Engineer: The target, a MIP18 family-like domain-containing protein from unclassified Candidatus Omnitrophota, has this sequence: MEPERTLEEKIWDALRLCYDYEIPVNIVELGLIYGFKIEELPGGWKSVEVRMTFTSPMCPMGDLIKKDVERRVATVPGVKQVSVVIAFDPPWDPTRMTEAAKLQLGLL

The starting binder is this nanobody: QVQLVESGGGLVQAGGSLRLSCAASGSISFIIAMGWYRQAPGKQRELVAAINILGGITYADSVKGRFTISRDNAKNTVYLQMNSLKPGDTAVYYCNLKSYGGRREYDYWGQGTQVTVSS

Backbone model:
Amino acid sequence: MEPERTLEEKIWDALRLCYDYEIPVNIVELGLIYGFKIEELPGGWKSVEVRMTFTSPMCPMGDLIKKDVERRVATVPGVKQVSVVIAFDPPWDPTRMTEAAKLQLGLL
Amino acid sequence: QVQLVESGGGLVQAGGSLRLSCAASGSISFIIAMGWYRQAPGKQRELVAAINILGGITYADSVKGRFTISRDNAKNTVYLQMNSLKPGDTAVYYCNLKSYGGRREYDYWGQGTQVTVSS
Repeated sequence: MEPERTLEEKIWDALRLCYDYEIPVNIVELGLIYGFKIEELPGGWKSVEVRMTFTSPMCPMGDLIKKDVERRVATVPGVKQVSVVIAFDPPWDPTRMTEAAKLQLGLL
Repeated sequence: QVQLVESGGGLVQAGGSLRLSCAASGSISFIIAMGWYRQAPGKQRELVAAINILGGITYADSVKGRFTISRDNAKNTVYLQMNSLKPGDTAVYYCNLKSYGGRREYDYWGQGTQVTVSS
């Protein structure tokens, strides 16, 4: 009998399906996700607020990335509302990338 | 579109020093690395020094201890301090920038600057 994945694990899985439009690495591996909060709604539903950043404050594709995150997280069963908060404090830096992302980009 | 502008080349006597600079401008999405390559007449272009976005530095064995690469991220500029120059360092030095854009890797090259080391 396999253990059921938690809501948090499912949210992380959804986020890993979101990619930067310039860099061929998902936004979790790039270190763009600072975290998320889950709040209870009536009827057992959930509201998820994702806190994230971009590799540059002047990201021209930022709105598209936000919409992709909103769409993907909204597909998680039980999630009714999704919001995305963009934060640049702390600013993104390359050390936030996972080792897998660094290897994929030829940095190690 | 990215443009690289090199400066600092010239004629110098053996044992002398030169400092090269390369400023990048244009539509640069995500810089992976910047560096210097050189090409002497009749030879293939070879890596001299590179510095990546994580600060990792690579030098050719022939220049270790004599050349120093550095960068100014605010200006998208890379520098090459060349000390103890030898006639064998004579070449055209090219600035290189590696980046991602539209999920593709791109290499950009400067026009080159001549370095001539007289004996």

Where does it sit?

Analyst: Numbering sequentially along each chain, CDR1 and CDR3 meet the target's D20 to P24 loop, with CDR1 also reaching T55 and W92 and CDR3 reaching L105. CDR2 lies against the target's helical P94 and K102 and loop residue L107. All structures and binding effects here come from evaluating computer models, not from measurement.

Engineer: Would you expect N52D+L54T+Y100F to destabilise the complex?

Analyst: Yes, it is likely destabilised severely. Originally, binder N52 touches target L107, L54 nestles against P94, K102 and L107, and Y100 rests on P24 and L105. The variant has no reliable pose, and the blame cannot be divided among its substitutions.

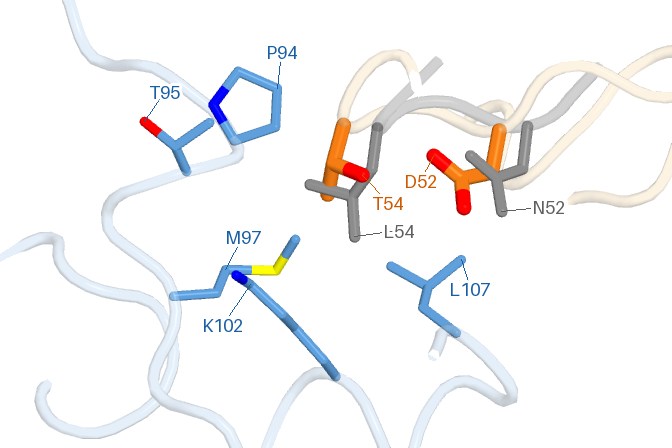
L54T and N52D near target P94, K102 and L107, with old side chains gray, new ones orange and target residues blue. The close-ups each come from a single predicted structure, whose polar contacts are dashed; the text follows the consensus of the predictions, so the two can differ.

Engineer: Does G101R sacrifice binding strength?

Analyst: No, predicted strength improves, making this the best design so far. Glycine and arginine both only graze target E22, so contacts don't explain the gain. A positive charge near this acidic loop may help.

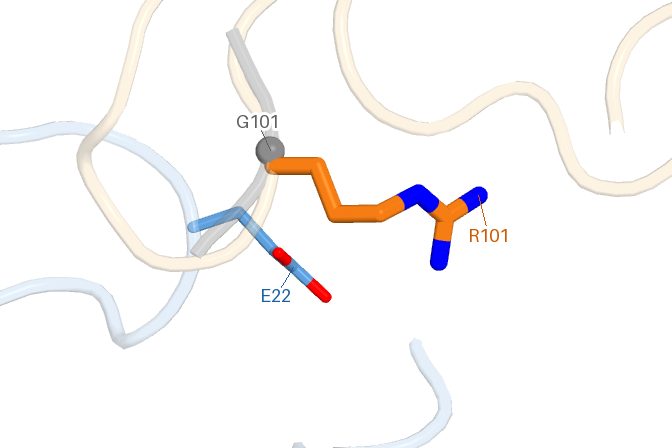
G101R beside target E22.

Engineer: Might adding L54W make it bind more poorly?

Analyst: Yes, far poorer binding is expected. The leucine in CDR2 fits among target P94, K102 and L107, whereas tryptophan yields no dependable pose. Its double ring may be too bulky.

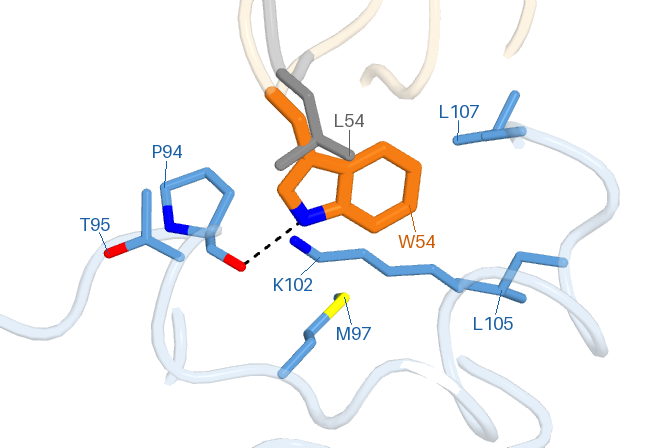
L54W among target P94, K102, L105 and L107.

Engineer: Would you expect L54Y to destabilise the complex?

Analyst: Yes, likely by a wide margin. Leucine's packing gives way to an uncertain placement, suggesting that a flat ring with a polar tip also suits this spot badly.

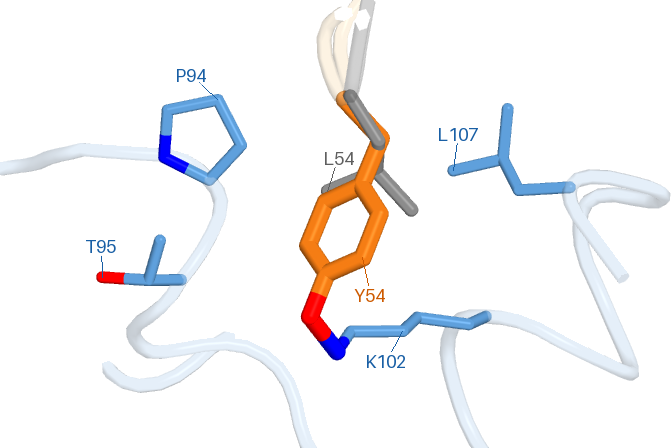
L54Y near target P94, K102 and L107.

Engineer: Does G102R cost any binding strength?

Analyst: No, predicted strength is preserved, but without a gain it isn't kept. This CDR3 position hydrogen-bonds to target E22 through its backbone, which either residue can do.

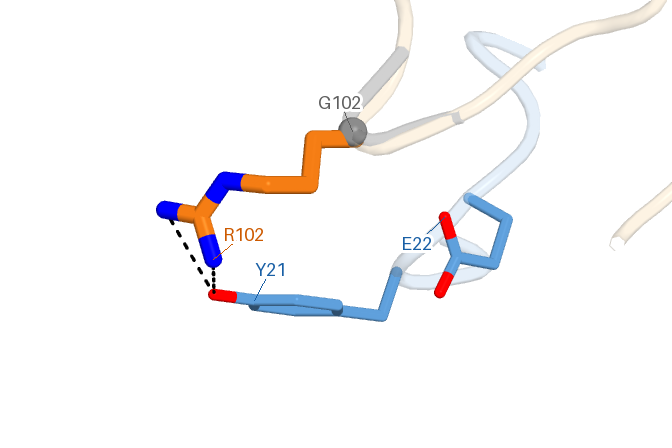
G102R beside target Y21 and E22.

Engineer: Might the S29N+G102Y+R103Y variant bind more poorly?

Analyst: Yes, poorer binding is expected. Binder position 29 goes from touching target E22 to hydrogen-bonding with it, and both CDR3 backbone bonds to E22 survive. Y103 adds packing against target I23, and binder F30 reaches target L105, but R103's hydrogen bond to the D20 backbone disappears. Losing that bond and charge could matter, though no substitution is isolated.

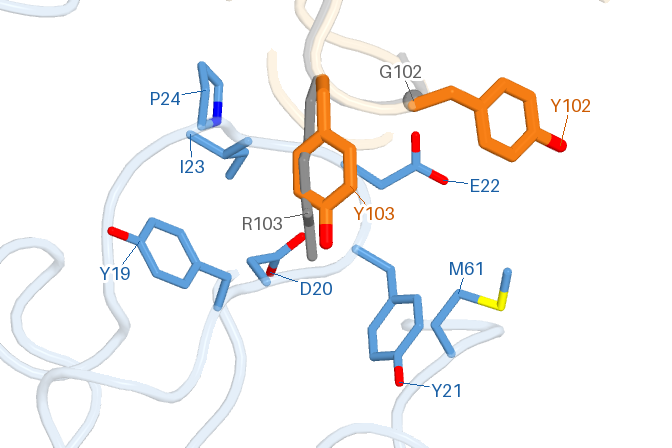
R103Y and G102Y along the target loop from Y19 to P24.

Engineer: Would L54F destabilise the complex?

Analyst: Yes, a large destabilisation is likely. Phenylalanine is hydrophobic like leucine, yet the model cannot settle on a pose. With all three aromatics faring alike, shape seems to matter beside target P94 and L107.

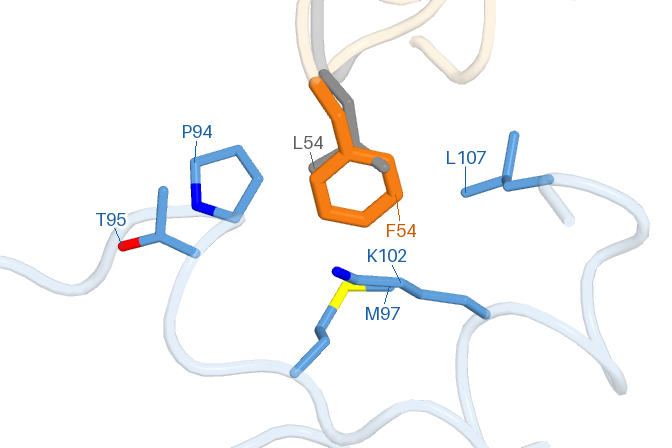
L54F near target P94, K102 and L107.

Engineer: Does Y100W sacrifice binding strength?

Analyst: Yes, predicted strength drops. Tryptophan covers target P24 and L105 as tyrosine does. Elsewhere, binder F30 gains target L105 while binder N52 loses L107, so the larger ring may shift the fit.

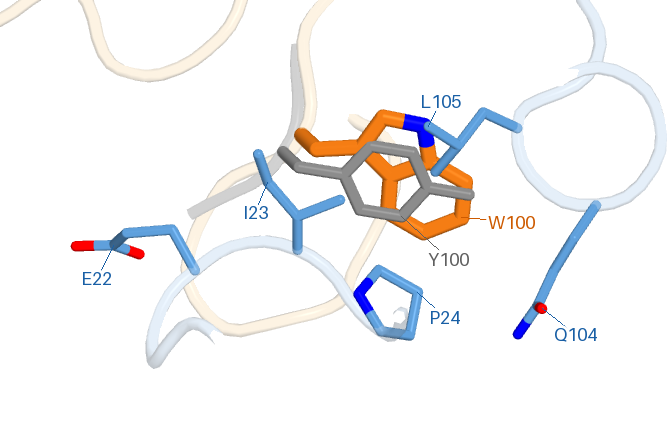
Y100W against target P24 and L105.

Engineer: Might S29T+I53K+Y100V bind more poorly?

Analyst: Yes, much poorer binding is expected, with no trustworthy pose. Binder S29 ordinarily touches target E22, I53 lies on P94 and L107, and Y100 on P24 and L105. A charge on a hydrophobic patch or the lost ring could each be responsible.

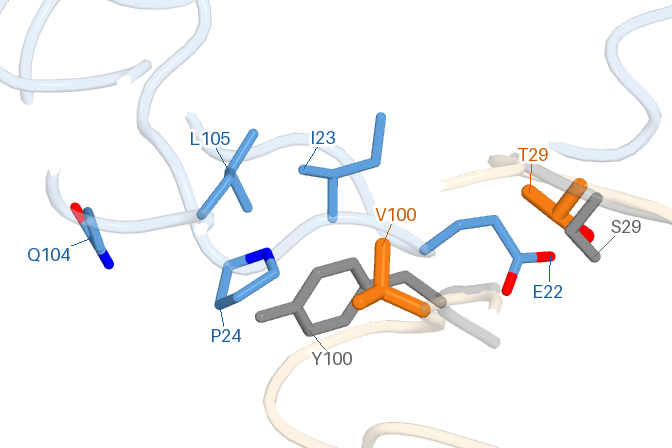
Y100V and S29T, laid onto the earlier design's pose, near target E22, P24 and L105.

Engineer: Would you expect L54N to destabilise the complex?

Analyst: Yes, likely severely, and the pose becomes unresolved. Asparagine is close to leucine in size, but its polar amide is presumably a poor partner for target P94 and L107.

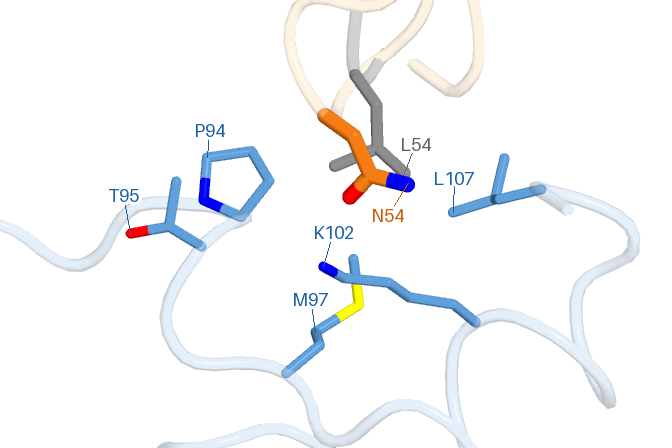
L54N near target P94, K102 and L107.

Engineer: Does R101P give up binding strength?

Analyst: Yes, the prediction is weaker. Both residues merely brush target E22, and binder I32 even gains contact with target L105. As with glycine, the missing positive charge may count, and proline could also constrain CDR3.

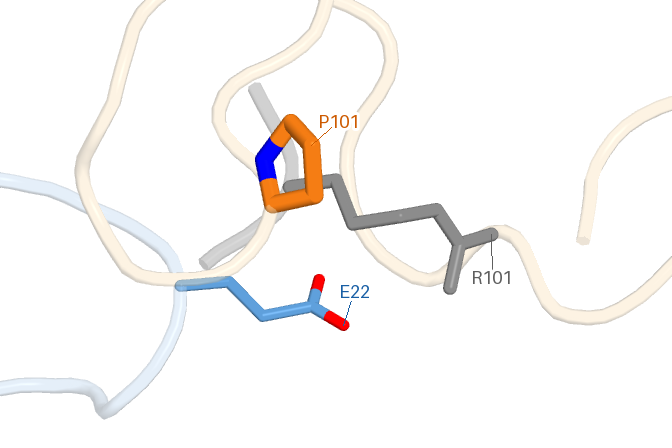
R101P beside target E22.

Engineer: Might the L54A variant bind more poorly?

Analyst: Yes, poorer binding is expected, though less drastically than with the aromatics or asparagine. Alanine keeps target L107 but loses P94 and K102. It apparently fits without filling the space.

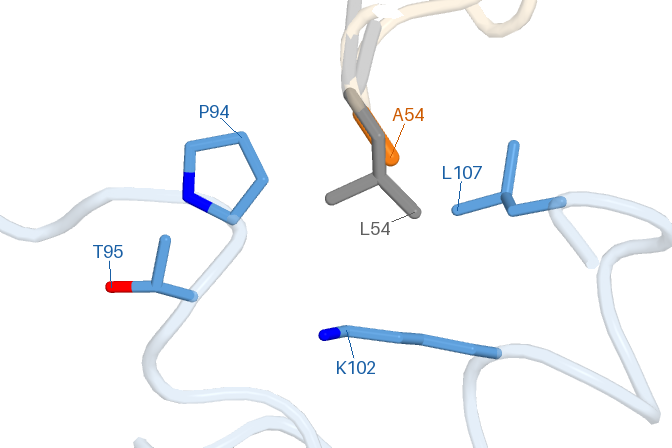
L54A near target P94, K102 and L107.

Engineer: Would F30I destabilise the complex?

Analyst: No, stability likely stays about the same, so F30 remains. Isoleucine keeps target I23 and W92 but loses T55. Other CDR1 residues may compensate: S27 meets target P60, while S29 touches I23 and forms a backbone hydrogen bond to T55.

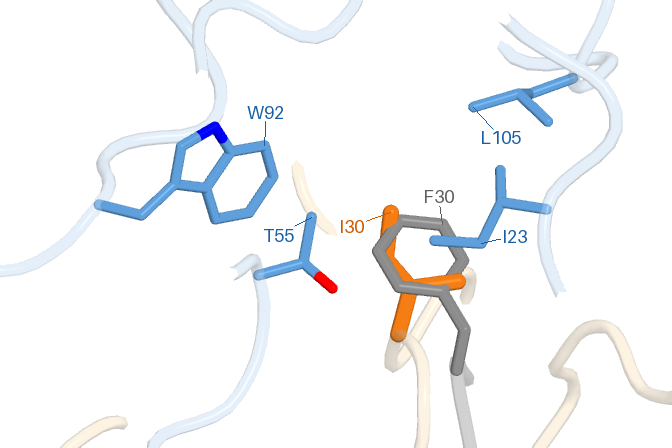
F30I among target I23, T55 and W92.

Engineer: Does S29G+G56R+G102R sacrifice binding strength?

Analyst: No, predicted strength improves, and this becomes the best design so far. Binder position 29 lets go of target E22, while R56 in CDR2 hydrogen-bonds to the backbone of target L108, where glycine made no lasting contact. Binder R102 keeps its backbone bond to E22 and now both lies against and hydrogen-bonds to target Y21. G102R alone was neutral, so the gain seems to need at least one of the others.

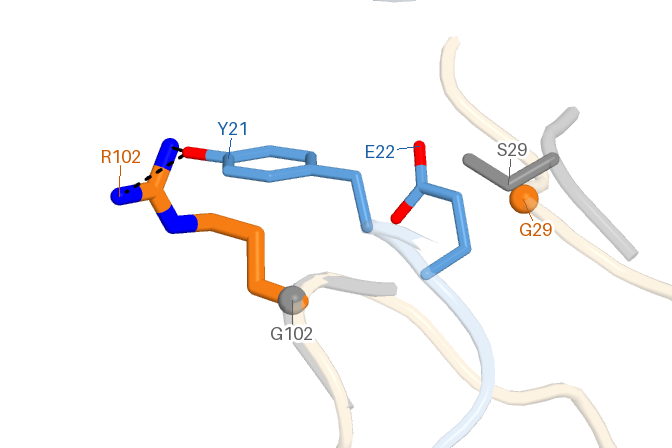
G102R and S29G near target Y21 and E22.

Engineer: Might adding F30L+N52T+R103E make it bind more poorly?

Analyst: Yes, far poorer binding is expected, without a credible pose. The substitutions disturb binder F30's packing, N52's hydrogen bond to the target L107 backbone and R103's to the D20 backbone. Glutamate may be repelled by target D20 and E22, but its share is unknown.

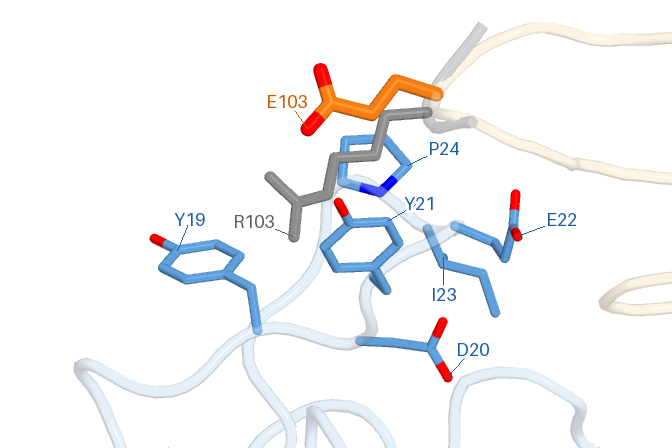
R103E beside target D20, E22 and P24.

Engineer: Would you expect I53V+L54R+Y100S to destabilise the complex?

Analyst: Yes, likely greatly, and no convincing pose emerges. Binder I53, L54 and Y100 together cover target P24, P94, T95, K102, L105 and L107. Trimming two and charging the third plausibly undermines that largely nonpolar packing.

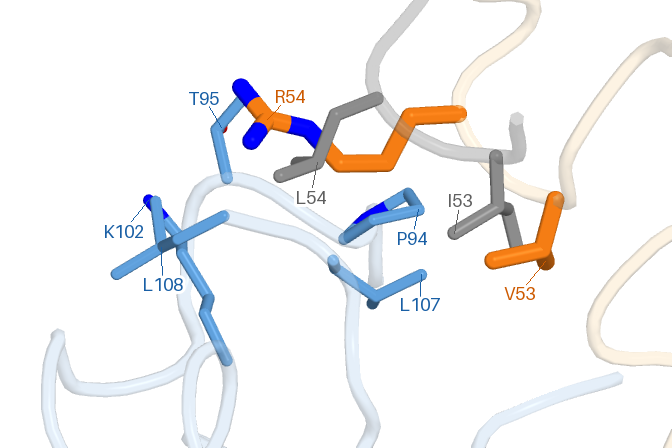
L54R and I53V near target P94, K102 and L107.

Engineer: Does N52H+L54I+Y100H sacrifice binding strength?

Analyst: Yes, the predicted loss is large. Binder H100 still meets target P24 and L105, but H52 loses the bond to L107 and hardly reaches it. Binder I54 retains only L107, giving up P94, T95 and K102. That points toward CDR2, without singling out a substitution.

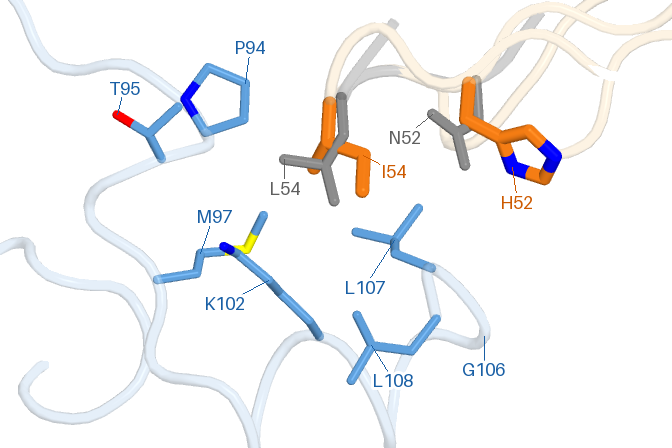
L54I and N52H near target P94, K102 and L107.

Engineer: Might E105L in the binder weaken binding?

Analyst: No, binding should be similar, and it isn't carried forward. Neither residue at this CDR3 position makes persistent contact with the target.

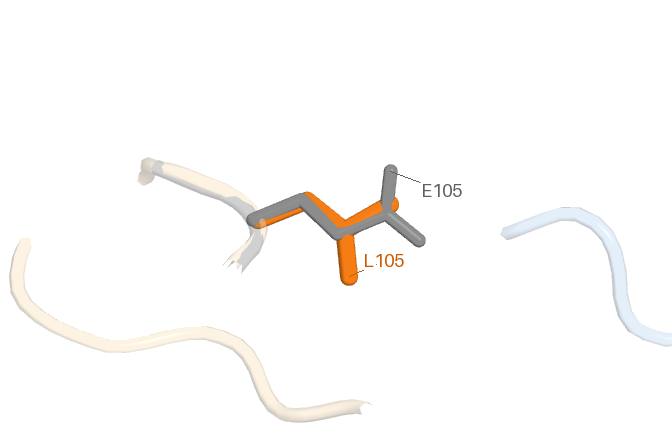
Binder E105L, with no target residue close enough to be drawn.

Engineer: Would I53V destabilise the complex?

Analyst: No, stability likely stays about the same, and I53 remains. Valine keeps the packing on target P94 and L107. This suggests that the loss with I53V+L54R+Y100S owes more to the other two substitutions.

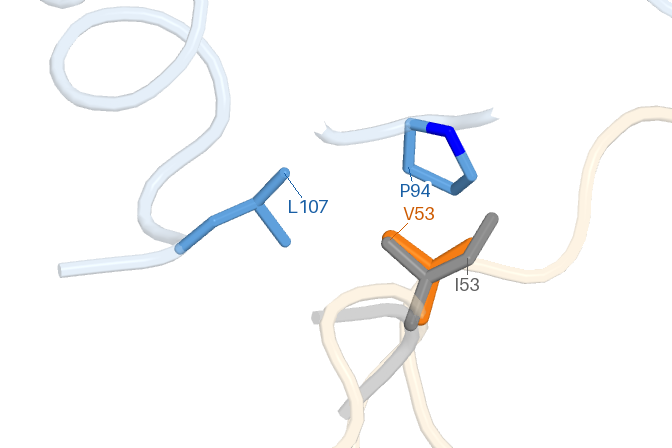
I53V against target P94 and L107.

Engineer: Which design comes out best overall?

Analyst: The one carrying S29G+G56R+G101R+G102R: QVQLVESGGGLVQAGGSLRLSCAASGSIGFIIAMGWYRQAPGKQRELVAAINILGRITYADSVKGRFTISRDNAKNTVYLQMNSLKPGDTAVYYCNLKSYRRRREYDYWGQGTQVTVSS

It is predicted to bind far better than the start, with moderate confidence in the modelled interface.

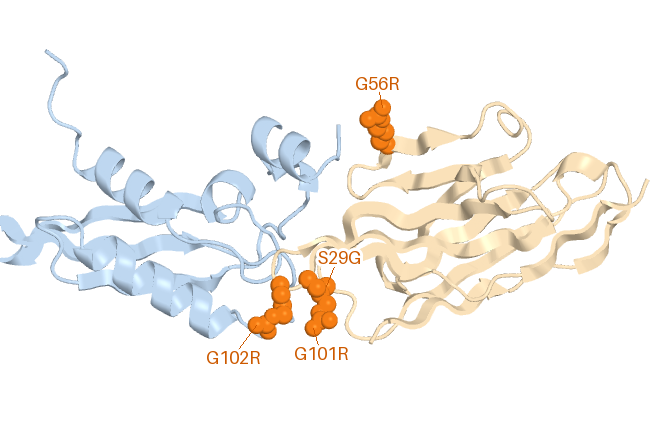
The whole final complex, with the target pale blue, the binder pale orange and side chains that differ from the start as orange spheres.

Engineer: What does this target want from a binder?

Analyst: The predictions favor leucine at binder position 54, against target P94, T95, K102 and L107. Hydrophobic support comes from isoleucine or valine at 53, phenylalanine or isoleucine at 30, and tyrosine at 100, with N52 bonding to the target L107 backbone.

They also favor an arginine-rich CDR3 along the target's acidic D20 to P24 loop: R101 helps by itself, R103 bonds to D20 and E22, and R102 belongs to a beneficial combination with G29 and R56. They argue against aromatics, asparagine or alanine at 54, tryptophan at 100, proline at 101 and, less certainly, giving up the arginine at 103.